Antibody mutations against an IPT/TIG domain-containing protein

The target, an IPT/TIG domain-containing protein from Gemmatimonadota: MRRLGVLLLIGVLGACSDEGPVAGAGTLTATLTSPAGAEGAAVLTLFGDGLGAITAVGETEVHARTGDSSTRVVLVHPTGGSLSFAVAVADTTSPPTWVLEDVAGPDDVLRGDLSGYGVEFAR

The starting antibody Fv, numbered sequentially along each chain: VH: EVQLVESGPSLVKPSQTLSLTCSVTGDSVNSRSWNWIRKFPGNKLEFMGYIARNGQALYKPSLKSRISITRDTSKNQYFLQLNSVTAEDTATYYCARAEFYFEHLAAYMDYWGQGTSVTVSS VL: DIQMTQTTSSLSASLGDGITISCRASQDIDDDVNWYQQKPDGTVKLLIYYASNLQSGVPSRFSGSGSGTDYSLTISNLEQEDIATYFCQQYLDYVTTFGGGTKLEIK

Predicted complex (target, then binder):
């Protein structure tokens, strides 16, 4: 899935849906999409106006460092698994944009190829 | 041993596109994040942008409208294109590898190219 | 952008001396500062990362310190090969920025 799906949210403005994302402040769950399924760690850079608290989801440990215009996030799964975290945002219809910097498998070895990896956001 | 070598024209006319190549040996261009930095006359260094391991590129906002960073994994190279150059783009251009200090989620540039001097002049 | 300031643009010292080069950030950068050496021939080398960690292959006479907004690079027992310009860098934000450099001369 590309940010094309998220970017096409702007194009979906003419297709109003009562079941769509709720405008206004809230929390989104971010999940690493992995062709391998289970991962040990990942590093992301997040961008967005009004990014708030970044908190752990499930067994994923999360650490974040906020700069002037970006937030760098590391996700760690102690035994290997799905990598997820929660992020407070000013508007849940405008998820953060992101760059996936790195991924390591459950054995803590960097993945050789990151094509096919991405991040999905949900309420 | 990781080595980075910049190549490209040393003179570019105003309004043209500056195109530079960074050739990488001793590492794969898709194994790390790769940066373009320039040094202006007067020793000011400026980060321009980088390309991440999965091919995503990210740019300094002031350059976003005229910069492109891409890579060719088969040649183990990555590239800078800077459109619509002016004399203010006269600088020495460096490629550099970024590495992460994972414990504190910190980044640093552990290998640099030697730099290539570019003059923008009529 | 986070600004990095090196107020001393040049230093002159004797062989065997110790010197300290200062760098100030426009905001707290939580130790996310790196130090680079640029030799007169133009080559750039990482010396210190994350305020105080010595890069592999760098002599132990180089050290880094500081916190918050104020950081320093210390070079003890100066050698001829230390003639260079030294730059600090913040990398807390993805728009990484550098200090203006401090040129070291050996008299």
């Amino acid at each position: 899935m590309r940010r094309l799906g998220v970017l096409l949210l702007i194009g979906v403005l003419g297709a109003c849906s009562d079941e769509g994302p709720v405008a206004g402040a809230g929390t989104l769950t971010a999940t690493l999409t992995s062709p391998a399924g289970a991962e040990g760690a990942a590093v992301l850079t997040l961008f967005g106006d009004g990014l708030g608290a970044i908190t752990a989801v499930g067994e994923t440990e999360v650490h974040a460092r906020t700069g002037d215009s970006s937030t760098r996030v590391v996700l760690v799964h102690p035994t290997g698994g799905s990598l997820s975290f929660a992020v407070a945002v000013a508007d849940t219809t405008s998820p953060p944009t992101w760059v996936l910097e790195d991924v390591a498998g459950p054995d803590d070895v960097l993945r050789g190829d990151l094509s096919g990896y991405g991040v999905e956001f949900a309420r | 041993e990781v080595q980075l070598v910049e190549s490209g024209p040393s003179l570019v006319k105003p309004s043209q596109t500056l195109s530079l190549t960074c050739s990488v040996t001793g590492d794969s261009v898709n194994s790390r994040s790769w940066n373009w930095i320039r040094k202006f006359p007067g020793n000011k260094l400026e980060f321009m942008g980088y390309i991440a391991r999965n091919g995503q590129a990210l740019y300094k906002p002031s350059l976003k409208s005229r910069i492109s960073i891409t890579r060719d994994t088969s040649k183990n190279q990555y590239f800078l294109q800077l459109n619509s150059v002016t004399a203010e783009d006269t600088a020495t251009y460096y490629c550099a590898r970024a590495e992460f200090y994972f414990e504190h989620l910190a980044a640093y540039m552990d290998y640099w190219g030697q730099g290539t001097s570019v003059t923008v002049s009529s | 952008d986070i600004q990095m300031t090196q107020t001393t643009s040049s230093l002159s010292a004797s062989l065997g001396d110790g010197i300290t080069i200062s760098c100030r950030a426009s905001q707290d950068i939580d130790d996310d500062v790196n130090w680079y050496q640029q030799k007169p021939d133009g080559t750039v080398k990482l010396l210190i990362y994350y305020a105080s960690n010595l890069q592999s292959g760098v002599p132990s006479r180089f050290s880094g310190s500081g916190s918050g907004t104020d950081y320093s690079l210390t070079i003890s027992n100066l050698e001829q090969e230390d003639i260079a310009t030294y730059f600090c860098q913040q990398y807390l934000d993805y728009v990484t920025t550098f200090g203006g450099g401090t040129k070291l001369e050996i008299k």

Every structure and binding outcome here is predicted, and none was measured.

1. What do heavy Arg32→Ser and light Leu92→Ile do to binding? They leave predicted binding about unchanged, so the starting design remains the parent sequence. Heavy Arg32 only grazes the target's Leu110, leaving little to lose. In CDR-L3, Leu92 lies against the target's Arg65, Thr66 and Gly67, while Ile keeps only Gly67, suggesting that this packing is partly dispensable.

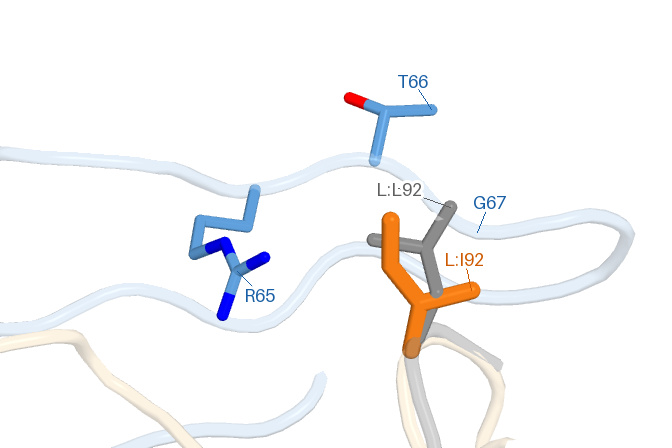
Light Leu92→Ile beside target Arg65, Thr66 and Gly67, with the old side chain gray, the new one orange and the target blue. Each close-up shows one of several predicted models, with close polar atoms joined by dashes; only those that persist from model to model count as bonds in the text.

2. How are heavy Phe100→Val and Ala107→Ser expected to compare with the parent sequence? Binding is likely impaired, and both are dropped. In CDR-H3, Phe100 rests on the target's Val43, Arg72 and Glu101, whereas Val makes no lasting contact, probably because it is too short. Heavy Ser107 gains a hydrogen bond to target Arg72, but the pair still loses out.

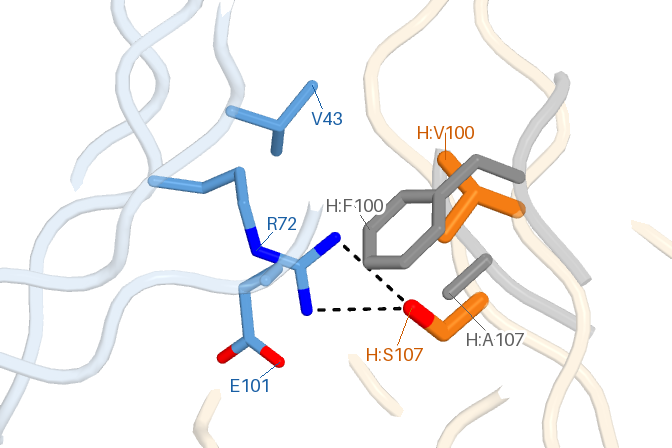
Heavy Phe100→Val and Ala107→Ser with target Val43, Arg72 and Glu101.

3. Do heavy Tyr50→His and Arg53→Ile leave binding intact? No, they are predicted to impair it, and neither is kept. In CDR-H2, His50 preserves the tyrosine's hydrogen bond and packing with target Glu101. Ile53 still touches target Leu114 but loses the arginine's salt bridge to Asp102 and hydrogen bond to the Arg111 backbone, making it the likelier cause.

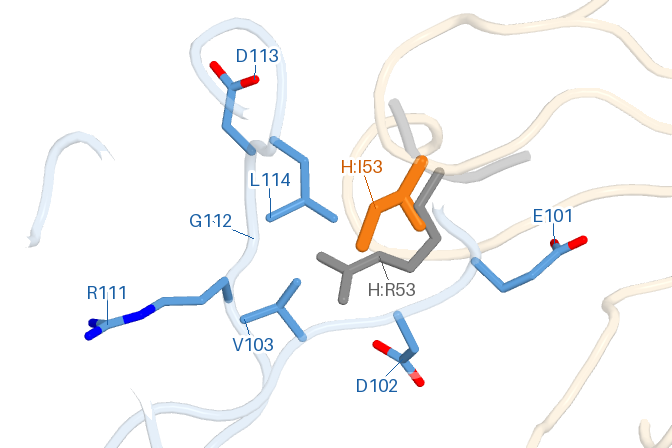
Heavy Arg53→Ile near target Glu101, Asp102, Arg111 and Leu114.

4. What effect do light Leu92→Gln and Tyr94→Gln have? Modelled binding is about the same, and the parent sequence stays. Light Gln92 merely brushes the target. Light Gln94 gives up the ring's packing on target Phe47 and Ser70, but keeps the backbone hydrogen bond to Ser70, touches Thr45 and hydrogen-bonds to Glu101. The new contacts may offset the lost ones.

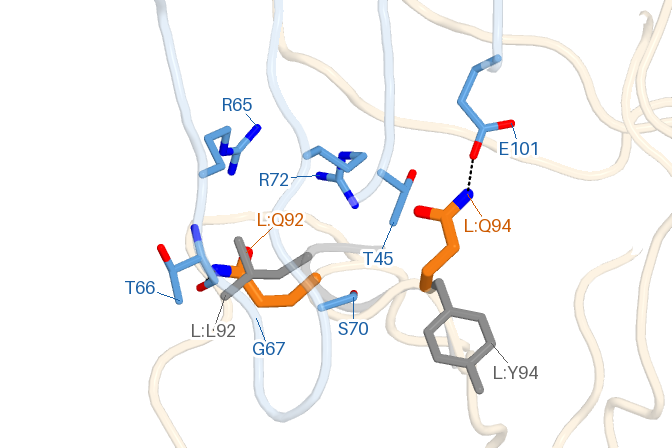
Light Leu92→Gln and Tyr94→Gln with target Thr45, Gly67, Ser70 and Glu101.

5. What outcome is expected from heavy Asn30→Ser and Tyr50→Pro? Binding is likely weaker, so both are discarded. Either residue at heavy position 30 only skims target Gly112. Pro50, however, loses the hydrogen bond and packing with target Glu101, and heavy Gln56 loses its bond to the target's Leu100 backbone. Proline has no hydrogen-bond donor and may also distort the binder's strand.

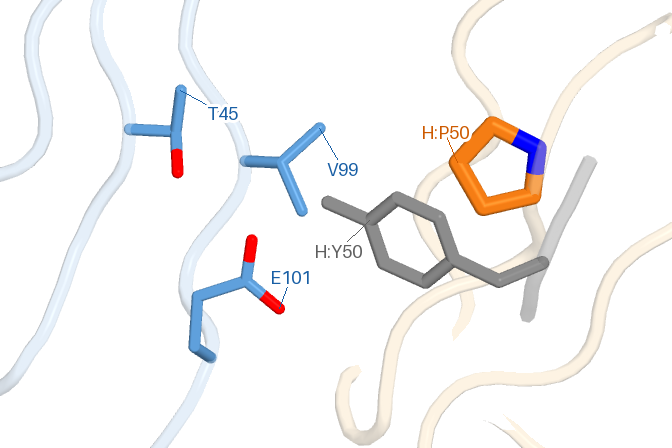
Heavy Tyr50→Pro with target Thr45, Val99 and Glu101.

6. Does binding survive heavy Gln56→Glu and light Asp93→Leu? No, it is predicted to be far worse, and the candidate is rejected. In the parent sequence, heavy Gln56 hydrogen-bonds to the backbone of target Trp98 and Leu100, while light Asp93 bonds to the backbone of target Asp68, Ser69 and Ser70 and to both serine side chains. Glu lacks the amide donor, and a Leu side chain cannot hydrogen-bond. The candidate has no reliable modelled placement, and either mutation could be responsible.

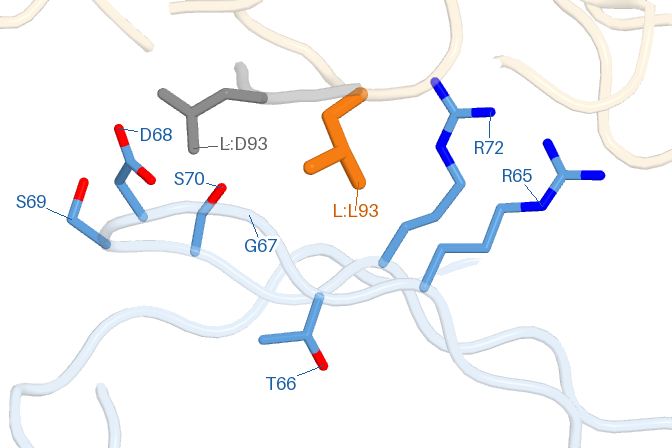
Light Asp93→Leu at the target stretch from Arg65 to Ser70.

7. What do heavy Phe100→Trp and light Val95→Trp do to binding? Predicted binding holds level, and neither is adopted. Heavy Trp100 covers the same target residues as Phe, namely Val43, Arg72 and Glu101, so a larger ring seems to fit. Light Trp95 adds packing on target Phe47 and a hydrogen bond to Ser69, but light Asp1 loses its bond to target Asp68, perhaps helping to cancel the gain.

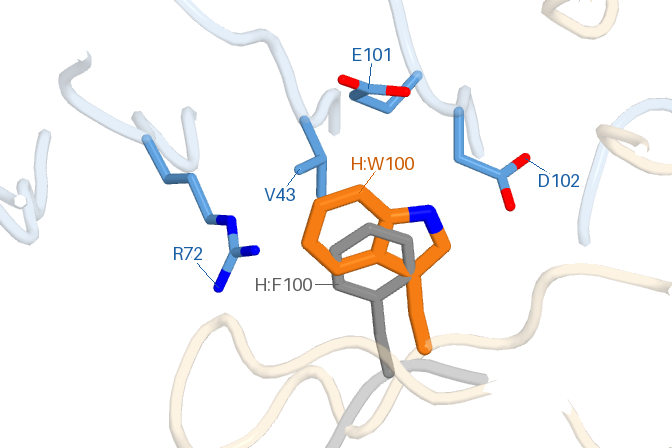
Heavy Phe100→Trp with target Val43, Arg72, Glu101 and Asp102.

8. How should heavy Ala52→Ser and Asn54→Ala compare with the parent sequence? Binding is likely comparable, so the parent sequence stands. The Ser52 hydroxyl allows a new hydrogen bond to the target's Leu100 backbone, while the shorter Ala54 largely withdraws from target Leu114. The effects may balance, or both may be minor.

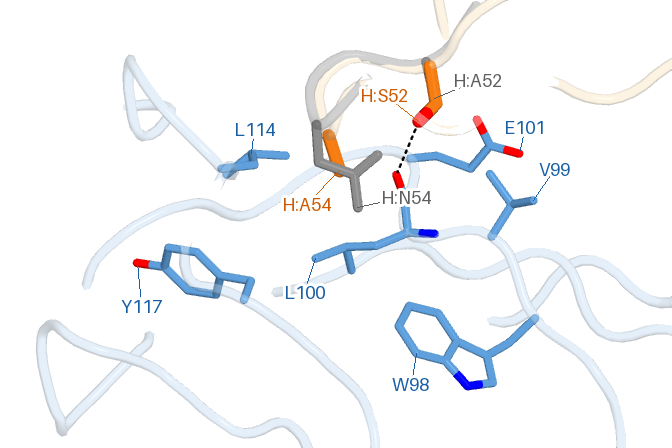
Heavy Ala52→Ser and Asn54→Ala with target Leu100 and Leu114.

9. Do heavy Phe102→Leu and light Leu92→Met leave binding intact? Yes, it is essentially untouched in the prediction, and neither is carried forward. Heavy Leu102 loses the ring's contact with target Ala41 but keeps Val43, which apparently suffices. Light Met92, like Ile earlier, retains only target Gly67.

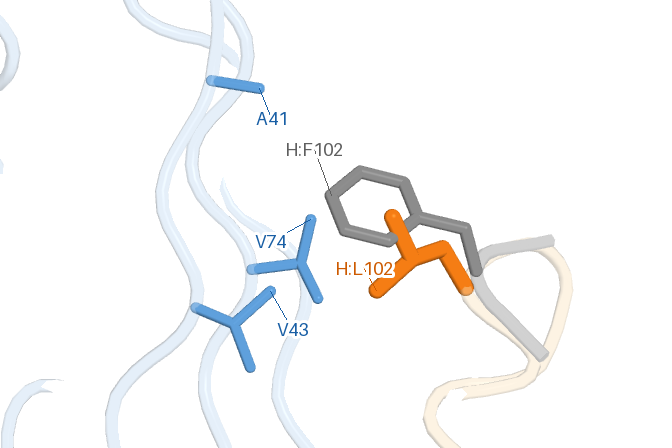
Heavy Phe102→Leu with target Ala41, Val43 and Val74.

10. What happens to binding with heavy Leu58→Gly and light Leu92→Met? It is predicted to weaken, and the pair is dropped. Heavy Leu58 packs against the target's hydrophobic Phe47 and Val99, and Gly touches neither steadily. Light Met92 makes only glancing contact here but was tolerated in candidate 9. That points to the glycine, which removes the side chain and may loosen the backbone.

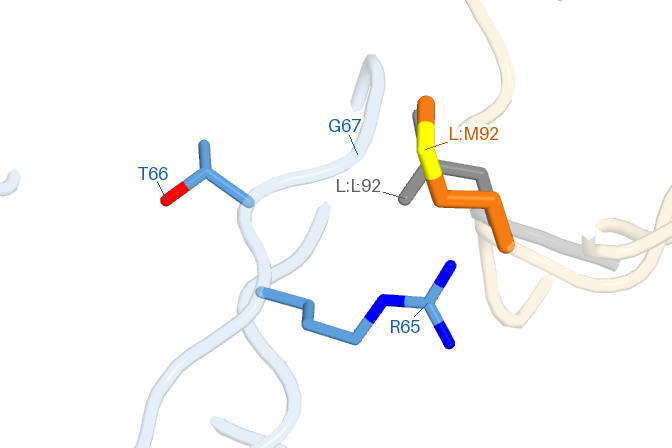
Light Leu92→Met with target Arg65, Thr66 and Gly67.

11. What is expected of heavy Ala52→Leu and Arg53→Phe? Binding is likely impaired, and the parent sequence is retained. Leu52 gains packing on target Val99, and Phe53 lies on target Leu100 and Leu114, but the bonds to Asp102 and Arg111 disappear. Together with candidate 3, this suggests that hydrophobic contact cannot replace the arginine's charge, although Leu52 may contribute to the decline.

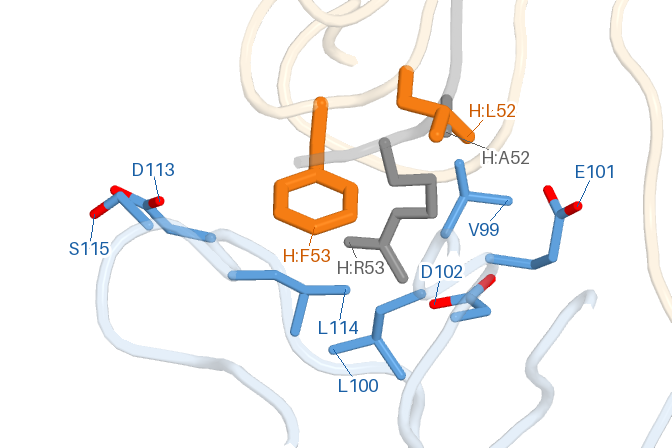
Heavy Ala52→Leu and Arg53→Phe with target Val99, Leu100, Asp102 and Leu114.

12. Do heavy Ser33→Ile and Phe102→Trp preserve binding? Yes, and they are predicted to improve it, so this candidate becomes the parent sequence. In CDR-H1, Ile33 packs on target Glu101, which Ser hardly reached. Heavy Trp102 keeps target Ala41 and Val43 and adds Ala42, Val74 and Asp102. Its broad ring plausibly covers this mostly nonpolar patch better, though the two mutations are not tested separately.

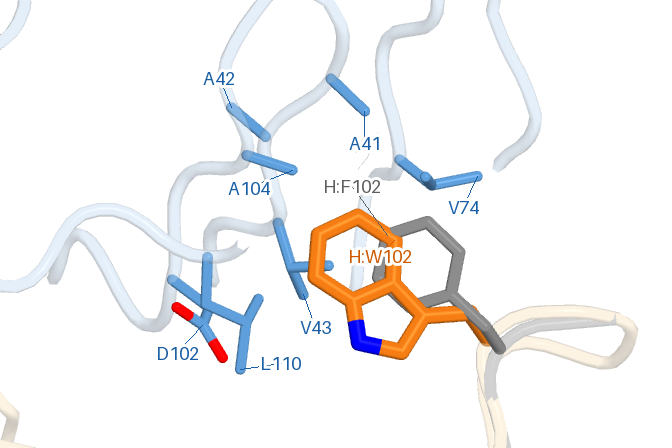
Heavy Phe102→Trp with target Ala41, Ala42, Val43, Val74 and Asp102.

13. What do heavy Leu105→Glu and light Tyr94→Phe do to binding? They leave predicted binding much the same and are not kept. Heavy Glu105 still packs on target His63, Arg65 and Val74, but sheds the leucine's packing on Val43, Arg72 and Val73 and its backbone bond to Arg65. Nearby positive charges may compensate, though no salt bridge appears. Light Phe94 retains the tyrosine's contacts with target Phe47 and Ser70, so the hydroxyl seems unnecessary.

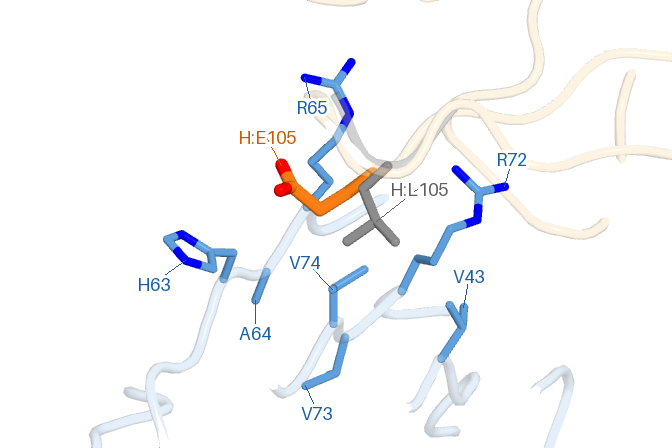
Heavy Leu105→Glu among target Val43, His63, Arg65, Arg72 and Val74.

14. How are heavy Leu105→Gln and Ala107→Phe expected to fare? Binding is likely improved, and both enter the parent sequence. Gln105 keeps only the packing on target Val74, losing the backbone bonds to Arg65 and Arg72, and Phe107 just grazes target Arg72 and Glu101. Light Tyr50 gains a hydrogen bond to target Arg65, but the contacts do not readily explain the improvement.

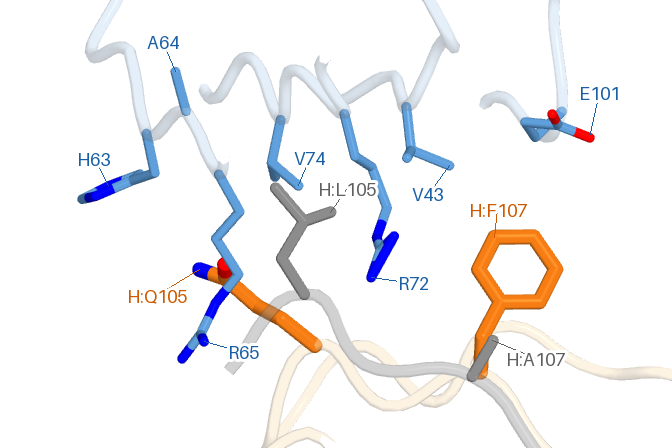
Heavy Leu105→Gln and Ala107→Phe with target Arg65, Arg72, Val74 and Glu101.

15. Is binding intact after heavy Ile33→Ser and Phe100→Leu? Yes, it is predicted to be about equal, so Ile33 and Phe100 stay. Ile33 only brushes target Glu101 in the current parent sequence, so reverting it removes little. Heavy Leu100 loses target Val74 but holds Val43, which the shorter Val in candidate 2 did not.

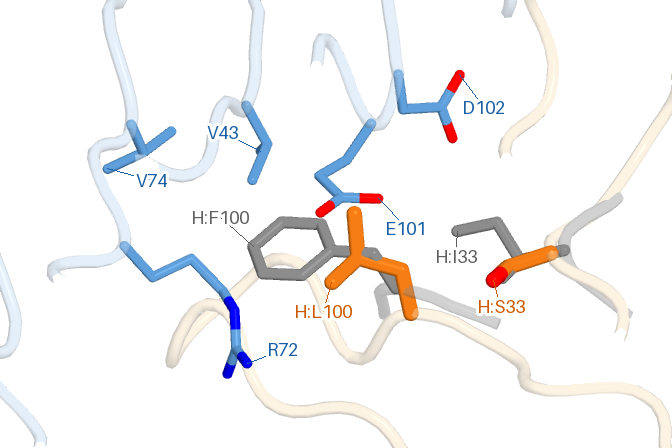
Heavy Phe100→Leu and Ile33→Ser with target Val43, Val74 and Glu101.

16. What effect do heavy Leu58→Ala and Gln105→His have? They enhance predicted binding, and both are kept. Heavy His105 adds packing on target His63 to that on Val74 and restores the backbone hydrogen bonds to Arg65 and Arg72, perhaps by seating the loop better. Heavy Ala58, unlike Gly, still touches target Phe47, while heavy Tyr50 takes over the contact with Val99. Neither mutation can be credited alone.

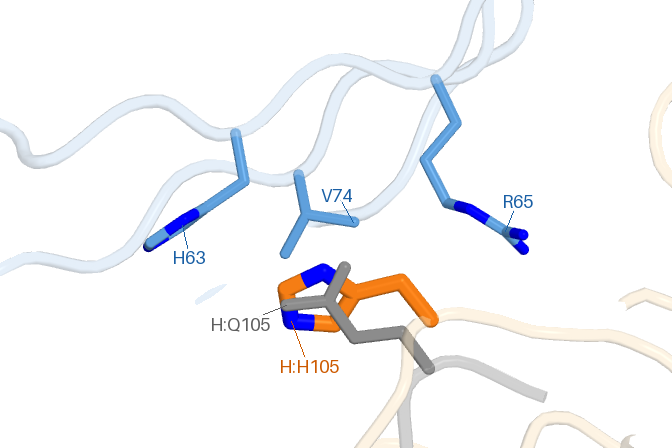
Heavy Gln105→His with target His63, Arg65 and Val74.

Candidate 16 is the best overall and is predicted to bind far better than the starting design. It carries heavy Ser33→Ile, Leu58→Ala, Phe102→Trp, Leu105→His and Ala107→Phe, with the light chain unchanged.

Its sequence is: VH: EVQLVESGPSLVKPSQTLSLTCSVTGDSVNSRIWNWIRKFPGNKLEFMGYIARNGQAAYKPSLKSRISITRDTSKNQYFLQLNSVTAEDTATYYCARAEFYWEHHAFYMDYWGQGTSVTVSS VL: DIQMTQTTSSLSASLGDGITISCRASQDIDDDVNWYQQKPDGTVKLLIYYASNLQSGVPSRFSGSGSGTDYSLTISNLEQEDIATYFCQQYLDYVTTFGGGTKLEIK

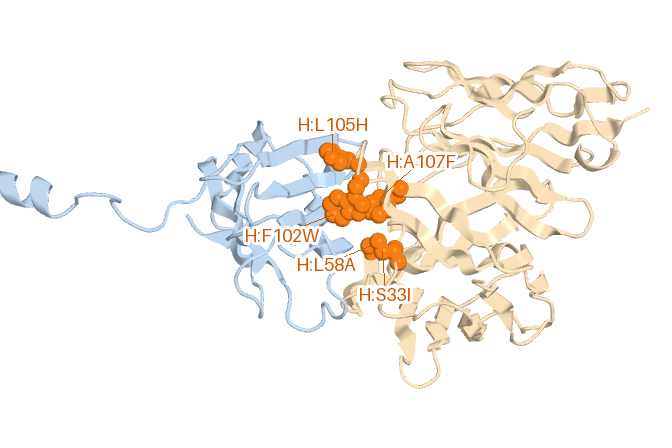
The whole final complex, with the target pale blue, the binder pale orange and side chains that differ from the start as orange spheres.

Against this target, the predictions favor polar anchors around a nonpolar patch. Heavy Arg53 pairs with target Asp102, heavy position 50 needs a hydrogen-bond donor for Glu101, and heavy Gln56 bonds to the Trp98 and Leu100 backbone. Light Asp93 holds the target's Asp68 to Ser70 loop, while light Asp30 and Asp32, never mutated here, offer negative charge to Arg65 and Arg72.

The patch around target Ala41, Val43 and Val74 favors large hydrophobic side chains: Phe, Trp or Leu at heavy 100, and Trp at heavy 102. The best design also has His at heavy 105, Phe at heavy 107 packing on target Arg72 and Glu101, and Ala at heavy 58 against target Phe47. Light 92 and 94 tolerate variety. The predictions argue against hydrophobic replacements for heavy Arg53, Pro at heavy 50, Gly at heavy 58, Val at heavy 100, and heavy Glu56 combined with light Leu93, with the caution that each was tried alongside a second mutation.